# A nanobody against a DUF1257 domain

The target was a DUF1257 domain-containing protein from Planctomycetota.

Target sequence: MSHLVNINIELKNTQTAIAACRRLGWKYEENQKIEYHDGSSATGLVIYIPEWQYPITITENGTVKGDNYNGSWGDPALLNKLRQAYGIEAARALMRRHTAPVVETQNQDGSVTLTVKY

Starting nanobody, numbered sequentially along the chain like the target: QVQLVESGGGLVQAGGSLRLSCAASGIIFSKYSMAWYRQDPGKQRALVARISTKGKAAYDDSVKGRFTISRDNAKNTVHLQMNSLKPEDTAVYYCNAYESRENARYWGQGTQVTVSS

Predicted structure:
């Protein structure tokens, strides 16, 4: 019997965020400081989102800093892809603790179903 | 070797037009987002307009409706058509190429735009 899971969770875990980047094929750099146009800065996991002019930074408390100018410098829908990838990787990590094999299915609406095989 | 070469800057009276051009070599042009930045003395470069690898344009609010960015992937060029120019548009304008998957970012030498009243 398989189990189906759809997941939206926060980006607090650095290793899960890195796994999400690898799933998406997005470049990342750890422990980097990024200075933004307004003179502010952030330190943490830097993620280079496709078609975005500037990278985002996920700080150690899980907050996200970036400059996309209300979508003008980067499509905010790509953050949702990152959130989905993060949720998938977090769910996979949880399912590994149960020692059950997992199969992924991408649904037509863009969601991903994780099926656990017993 | 990557080169971005700007042209088309100069002196123009307020209300006039200029067309900036940027010719790129040494990159796979279709993989790069192209942009025009401006730099005022003593300030950081500010993004004015960008055009994605798929041709989607976006603009700073101060230039919307007046400036148009375009790209020609066959000729490896990007252009900025600058209409209804104002004295506050006076700056050095830089061509920028950016590929986010490699974090590869290149700049041209800059071209001066001066708008007189």
């Amino acid at each position: 019997m398989s189990h189906l899971v759809n997941i939206n969770i926060e980006l607090k875990n650095t290793q899960t965020a890195i796994a999400a980047c690898r799933r998406l094929g997005w470049k990342y750099e750890e422990n980097q400081k990024i200075e933004y146009h307004d003179g502010s800065s952030a330190t943490g996991l830097v993620i280079y989102i496709p078609e975005w002019q500037y990278p985002i930074t996920i700080t150690e408390n899980g907050t996200v800093k970036g400059d996309n100018y209300n979508g003008s410098w980067g499509d905010p829908a790509l953050l949702n892809k990152l959130r989905q990838a993060y949720g998938i990787e977090a769910a996979r990590a949880l399912m590994r603790r149960h020692t059950a094999p997992v199969v992924e299915t991408q649904n037509q609406d863009g969601s991903v179903t994780l099926t656990v095989k017993y | 070797q990557v080169q971005l070469v700007e042209s088309g800057g100069g002196l123009v009276q307020a209300g006039g037009s200029l067309r900036l051009s940027c010719a790129a070599s040494g990159i796979i042009f279709s993989k790069y987002s192209m942009a025009w930045y401006r730099q005022d003395p003593g300030k950081q470069r500010a993004l004015v307009a960008r055009i994605s690898t798929k041709g989607k344009a976006a603009y700073d609010d101060s230039v919307k409706g007046r400036f148009t960015i375009s790209r020609d992937n066959a000729k490896n060029t990007v252009h900025l058509q600058m209409n209804s120019l104002k004295p506050e548009d006076t700056a050095v304008y830089y061509c920028n190429a950016y590929e986010s998957r490699e974090n590869a970012r290149y700049w041209g030498q800059g071209t001066q735009v001066t708008v007189s009243s």

Binding was never measured, and every structure and outcome described here is a computed prediction.

## CDR2, CDR3 and the target loop around Gln53

The first variant, S52D/A58I, was scored against the starting design, and the verdict was a large predicted loss. In the binder's CDR2, Ser52 had grazed the target's Glu51, while Ala58 had packed against the target's Ser72 and Trp73. The variant could not be placed reliably on the target. Aspartate may have repelled Glu51, or isoleucine may have crowded Trp73, but the two effects could not be separated.

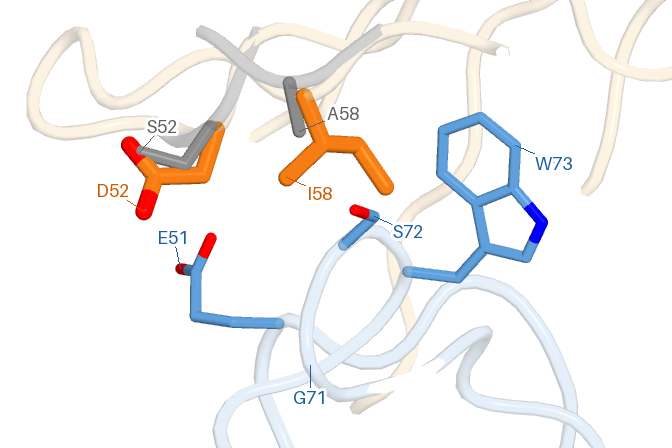
S52D/A58I laid onto the earlier pose near the target's Glu51, Ser72 and Trp73, with old side chains gray, new ones orange and target residues blue. Dashes in these pictures mark polar contacts in a single prediction; a bond that most other predictions lack is treated as absent in the text.

N96F likely made the nanobody a much looser binder than the incumbent, which was still the starting design. The binder's Asn96, in CDR3, had hydrogen-bonded to the target's Gln53, and with phenylalanine no trustworthy complex emerged. A large nonpolar ring cannot replace an amide's hydrogen bond, so this position probably needed a compact polar partner for the glutamine.

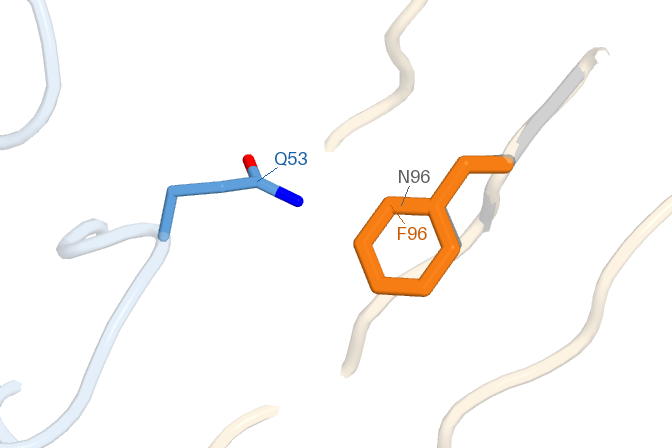
N96F laid onto the earlier pose beside the target's Gln53.

Scoring Y59N/R101K suggested poorer binding to the target. In the binder's CDR2, Tyr59 had brushed the target's Tyr69, Ser72 and Trp73, and asparagine stayed within reach of only Tyr69 and Trp73. At CDR3 position 101, lysine skimmed the target's Lys27 as arginine had. The binder's Asp60 also lost its hydrogen bond to the target's Tyr69, perhaps because the neighbouring ring had helped position it, although neither mutation was tested alone.

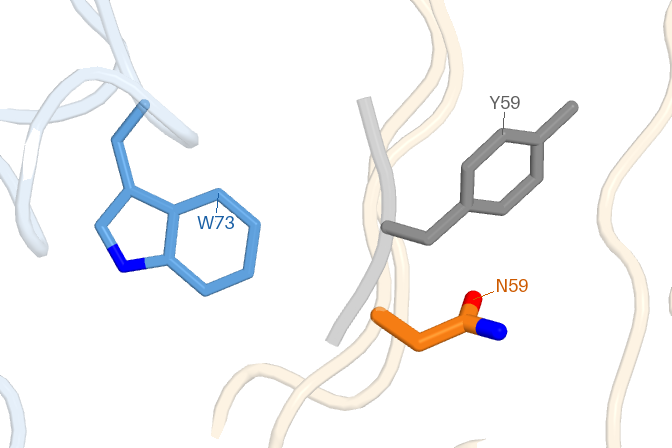
Y59N beside the target's Trp73.

With R50Y introduced, the predicted affinity fell. The binder's Arg50, in CDR2, had hydrogen-bonded to the target's Gln53 and Glu51 backbone while lying against Trp73. Tyrosine kept the backbone bond and the Trp73 contact and added a bond to Glu51, but it only packed against Gln53. The binder's framework Tyr37 lost its own bond to Gln53 as well. A rigid ring seemed to fit this polar network less well than a flexible arginine.

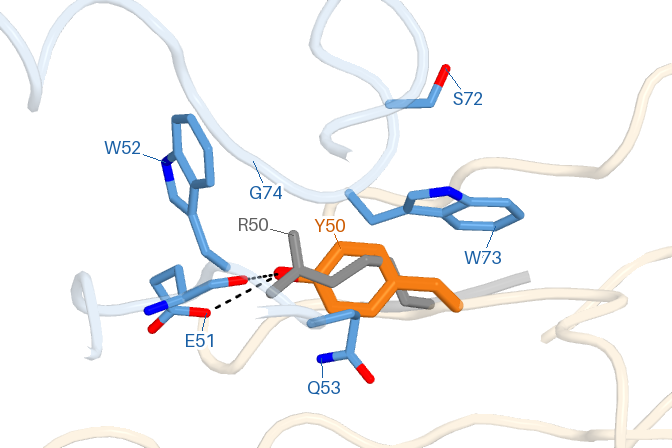
R50Y among the target's Glu51, Gln53 and Trp73.

With S100M, the modelled complex seemed far more loosely bound. The hydroxyl of the binder's Ser100, in CDR3, had bonded to the backbone of the target's Glu51. The methionine variant gave no dependable binding mode. Its longer side chain lacked that hydroxyl and may have been too large for a position so close to the target's main chain.

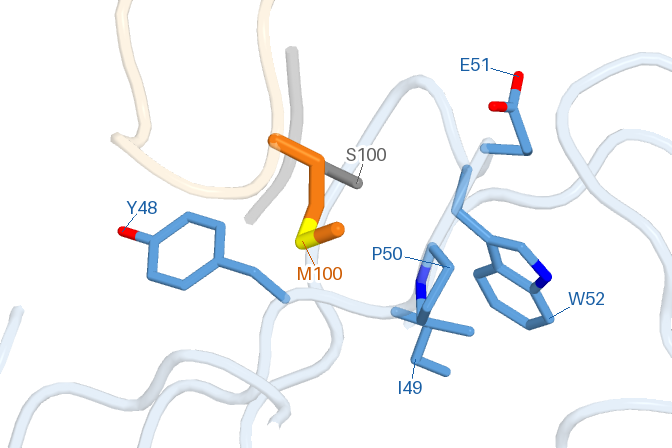
S100M near the target's Tyr48, Ile49, Pro50 and Glu51.

For T53R/E102W, the predicted verdict was a heavy loss. The binder's Thr53, in CDR2, had hydrogen-bonded to the target's Glu51, and its Glu102, in CDR3, had lain at the edge of the target's Lys27. The variant's placement was too uncertain to yield contacts. Arginine might seem a natural partner for glutamate, but the pair of mutations added much bulk and removed a negative charge near a lysine, and either change could have done the damage.

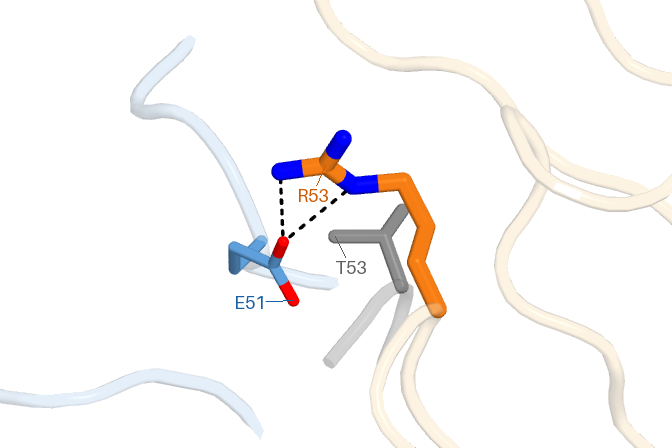
T53R beside the target's Glu51.

R50I likely made the binder far looser than the incumbent, and no convincing arrangement of the complex was found. Isoleucine is short, branched and nonpolar, so it could not reproduce the hydrogen bonds from the binder's Arg50 to the target's Glu51 backbone and Gln53. Tyrosine, which could still donate a bond, had cost less on this same background, suggesting that reach and polarity both mattered.

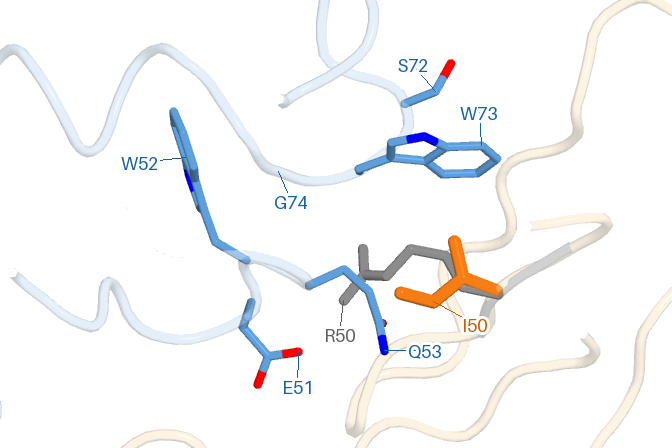
R50I laid onto the earlier pose among the target's Glu51, Gln53 and Trp73.

## CDR3 near the target's Lys27

Scoring R101N suggested much better binding, and this variant became the incumbent. Asparagine at binder position 101 made only glancing contact with the target's Lys27, just as arginine had, while the binder's framework Gln44 gained packing against the target's His37. The local contacts did not explain so large a gain. One plausible reading is that it helped to remove a positive charge near Lys27, something the earlier lysine substitution had not done.

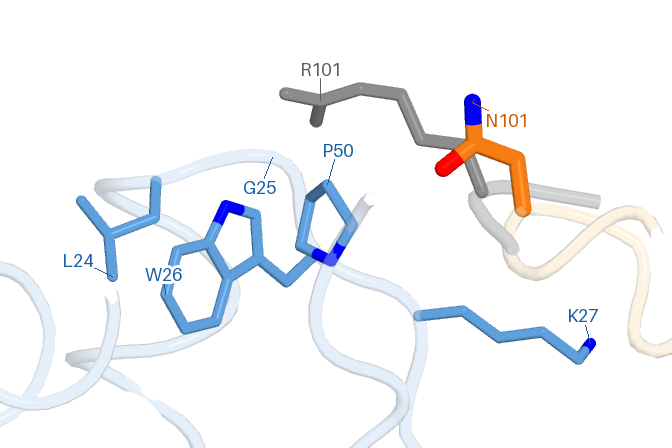
R101N near the target's Gly25, Lys27 and Pro50.

With E102L introduced into the new incumbent, the computed affinity fell sharply. Leucine at this binder position, like glutamate, hardly met the target's Lys27. Farther away, the binder's framework Gln44 and Ala46 lost their packing on the target's His37 and Met1, respectively. The glutamate may have supplied an attraction to Lys27 that helped orient the whole nanobody, since charges can act without close contact.

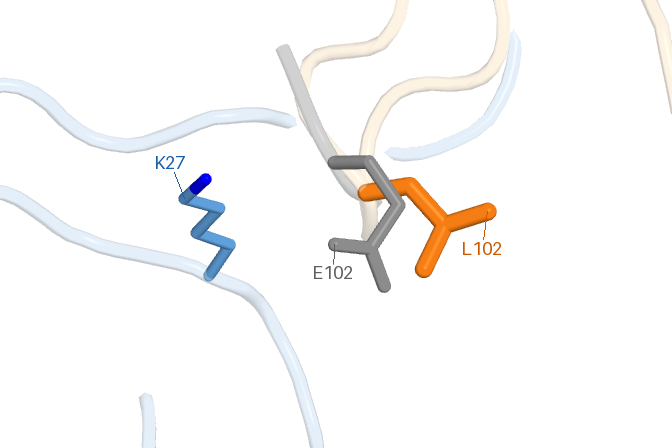
E102L beside the target's Lys27.

With S52T/N101Y, the predicted complex seemed more tightly bound, and both mutations were carried forward in a new incumbent. The binder's Thr52 grazed the target's Glu51 as serine had. Its Tyr101 exchanged asparagine's faint contact with the target's Lys27 for packing against Gly25 and Pro50, while the binder's Ser33 and Arg50 lost hydrogen bonds to the target's Gln53. Aromatic rings sit well against proline and the exposed backbone at glycine, which could explain the gain, but the contribution of Tyr101 was not isolated.

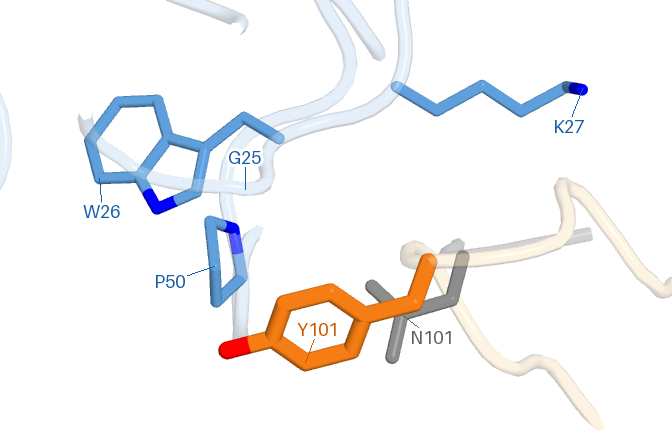
N101Y beside the target's Gly25, Lys27 and Pro50.

## Around the target's Pro50 and Glu51

T52H was scored next, and the verdict was a large predicted loss. Histidine at this CDR2 position packed against the target's Glu51, which threonine had only brushed. However, the binder's Tyr37 stopped packing on the target's Tyr54, and its Asp60 lost the hydrogen bond to the target's Tyr69. The larger side chain may have bought its local contact by shifting the framework out of place.

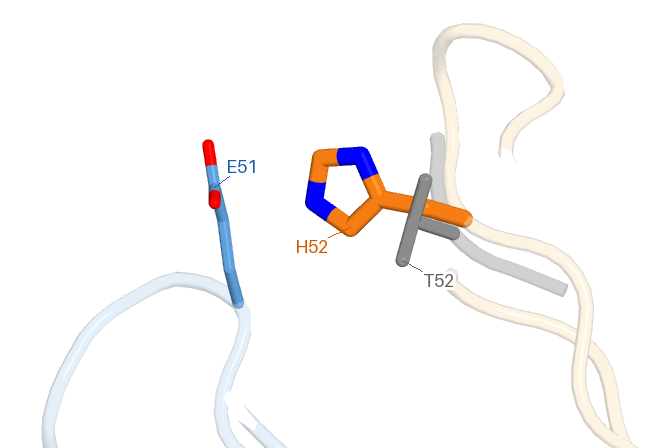
T52H beside the target's Glu51.

S100H/E102D likely gave a looser binder than the incumbent. By this stage the binder's Ser100 made only light contact with the target's Lys27 and the stretch from Tyr48 to Glu51. Histidine packed on the target's Ile49 and Pro50, and the backbone of the binder's Asp102 bonded to the target's Lys27, which Glu102 had merely skimmed. Yet the binder's Tyr101 came off the target's Pro50. Histidine may have competed with it for space, though the shorter acid could also have altered the loop.

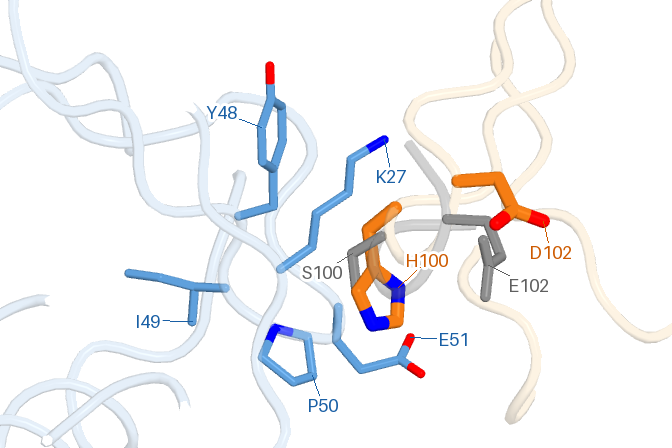
S100H/E102D near the target's Lys27, Ile49 and Pro50.

Scoring Y98R/Y101R suggested much poorer binding. In the binder's CDR3, Tyr98 had rested against the target's Gln53, and Tyr101 against the target's Gly25 and Pro50. With both rings gone, the variant had no reliable placement. Lost flat packing surfaces and the return of a positive charge near the target's Lys27 were both plausible causes, and the blame could not be divided.

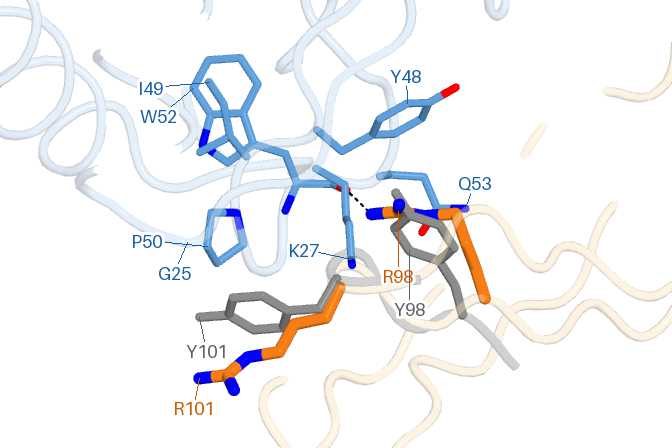
Y98R/Y101R near the target's Gly25, Lys27, Pro50 and Gln53.

With R50Y introduced again, now alongside Thr52 and Tyr101, the predicted affinity fell steeply. Here the binder's Arg50 had bonded to the backbone of the target's Glu51, Ser72 and Trp73 and packed on Trp73. Tyrosine bonded to the backbone of Ser72, Trp73 and Gly74 and packed on Gln53 and Trp73, but let go of Glu51. The binder's Ser33 regained its bond to the target's Gln53, while its Tyr37 lost the bonds to the target's Gln53 and Tyr54 and the packing on Tyr54. On both backgrounds, then, tyrosine appeared to disturb the framework's hold through Tyr37.

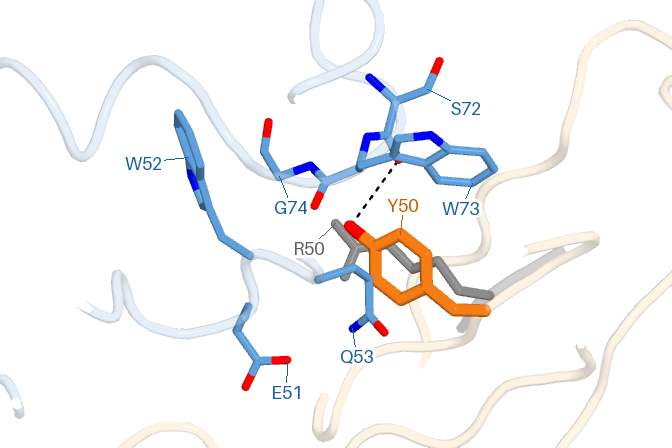
R50Y among the target's Glu51, Gln53, Ser72, Trp73 and Gly74.

## CDR3 along the target's Tyr48

With Y101L/N103Q, the modelled complex seemed more loosely bound. The binder's Leu101 only brushed the target's Gly25, Lys27 and Pro50, without tyrosine's close packing. Its Gln103 kept asparagine's packing on the target's Lys27 and Tyr48 and the hydrogen bond to Tyr48, and also reached Glu29 in a target strand. Because position 103 lost no contacts, the missing ring was the likelier cause, although the pairing left this unproven.

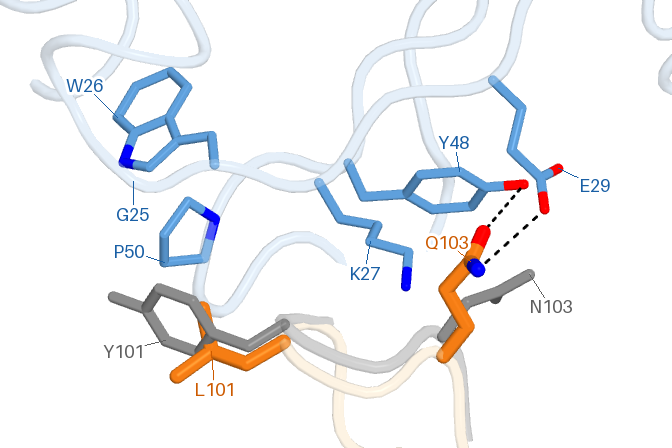
Y101L/N103Q near the target's Gly25, Lys27, Glu29, Tyr48 and Pro50.

For N103Y, the predicted verdict was a severe loss. Tyrosine still packed against the target's Lys27 and Tyr48, but it lacked the hydrogen bond from the binder's Asn103 to Tyr48. New bonds from the binder's Ser100 to the target's Glu51 backbone, and from the binder's Glu102 backbone to the target's Lys27, did not compensate. An amide probably suited this spot because it could pack and hydrogen-bond at once.

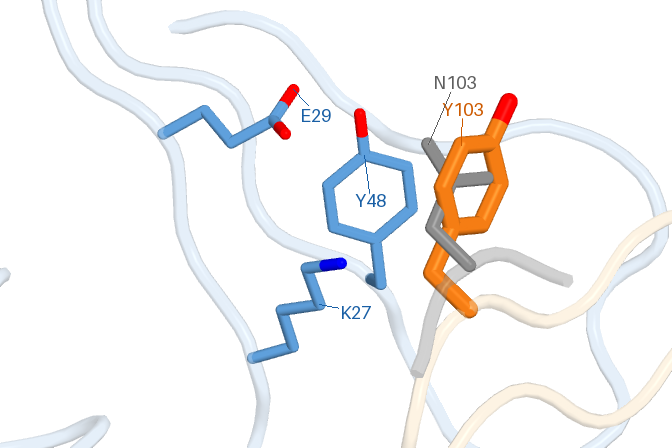
N103Y near the target's Lys27, Glu29 and Tyr48.

T52P/S100Y likely made the binder much looser than the incumbent. The binder's Pro52 grazed the target's Glu51 as threonine had, while its Tyr100 turned serine's light contacts into packing on the target's Ile49, Pro50 and Glu51. The binder's Arg50 recovered its bond to the target's Gln53, but its Tyr37 lost both bonding and packing with the target's Tyr54, and its Gln44 stopped packing on the target's His37. Bulk at position 100 may have tilted the binder, or proline may have strained CDR2.

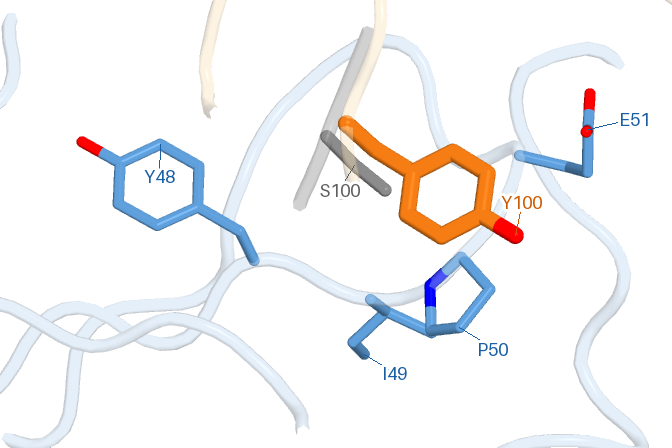
S100Y beside the target's Ile49, Pro50 and Glu51.

## What the predictions favored at this interface

The best design overall carried S52T/R101Y relative to the start, having reached Tyr101 by way of asparagine. It was predicted to bind far better than the starting nanobody, with a confidently modelled interface.

Final sequence: QVQLVESGGGLVQAGGSLRLSCAASGIIFSKYSMAWYRQDPGKQRALVARITTKGKAAYDDSVKGRFTISRDNAKNTVHLQMNSLKPEDTAVYYCNAYESYENARYWGQGTQVTVSS

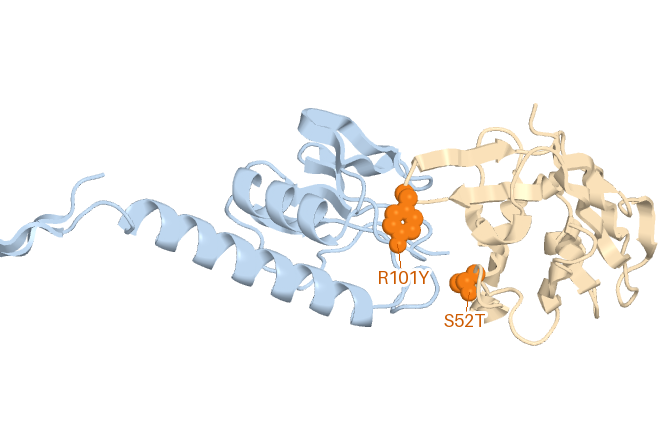
The whole final complex, with the target pale blue, the binder pale orange and the side chains that differ from the start as orange spheres.

The predictions favored polar partners for the target loop from Glu51 to Tyr54. The binder's Tyr37, Asn96 and Arg105 hydrogen-bonded to the target's Gln53, Tyr98 packed against it, and Thr53 bonded to the target's Glu51. Binder position 50 was best served by arginine, long and polar enough to link the target's Glu51 backbone with Ser72 and Trp73. The binder's Leu47 and Ala58 also packed on Trp73. Other framework residues extended the interface, with Asp60 and Asp61 bonding to the target's Tyr69, Gln44 meeting His37 and Ala46 meeting Met1, though these positions were never varied.

In the binder's CDR3, the models favored an uncharged residue at 101, best of all a tyrosine lying against the target's Gly25 and Pro50. They also favored glutamate at 102, near the target's Lys27, and asparagine at 103, bonding to the target's Tyr48. Binder positions 52 and 100 did best with small hydroxyl side chains.

The changes to avoid, by these predictions, were bulk at binder positions 52 and 100, a positive charge at 101, and nonpolar or aromatic replacements at 50, 96, 102 and 103. Added local contacts often accompanied weaker predicted binding when the binder's Tyr37, Asp60 or Tyr101 lost its hold, so each mutation had to be judged across the whole interface.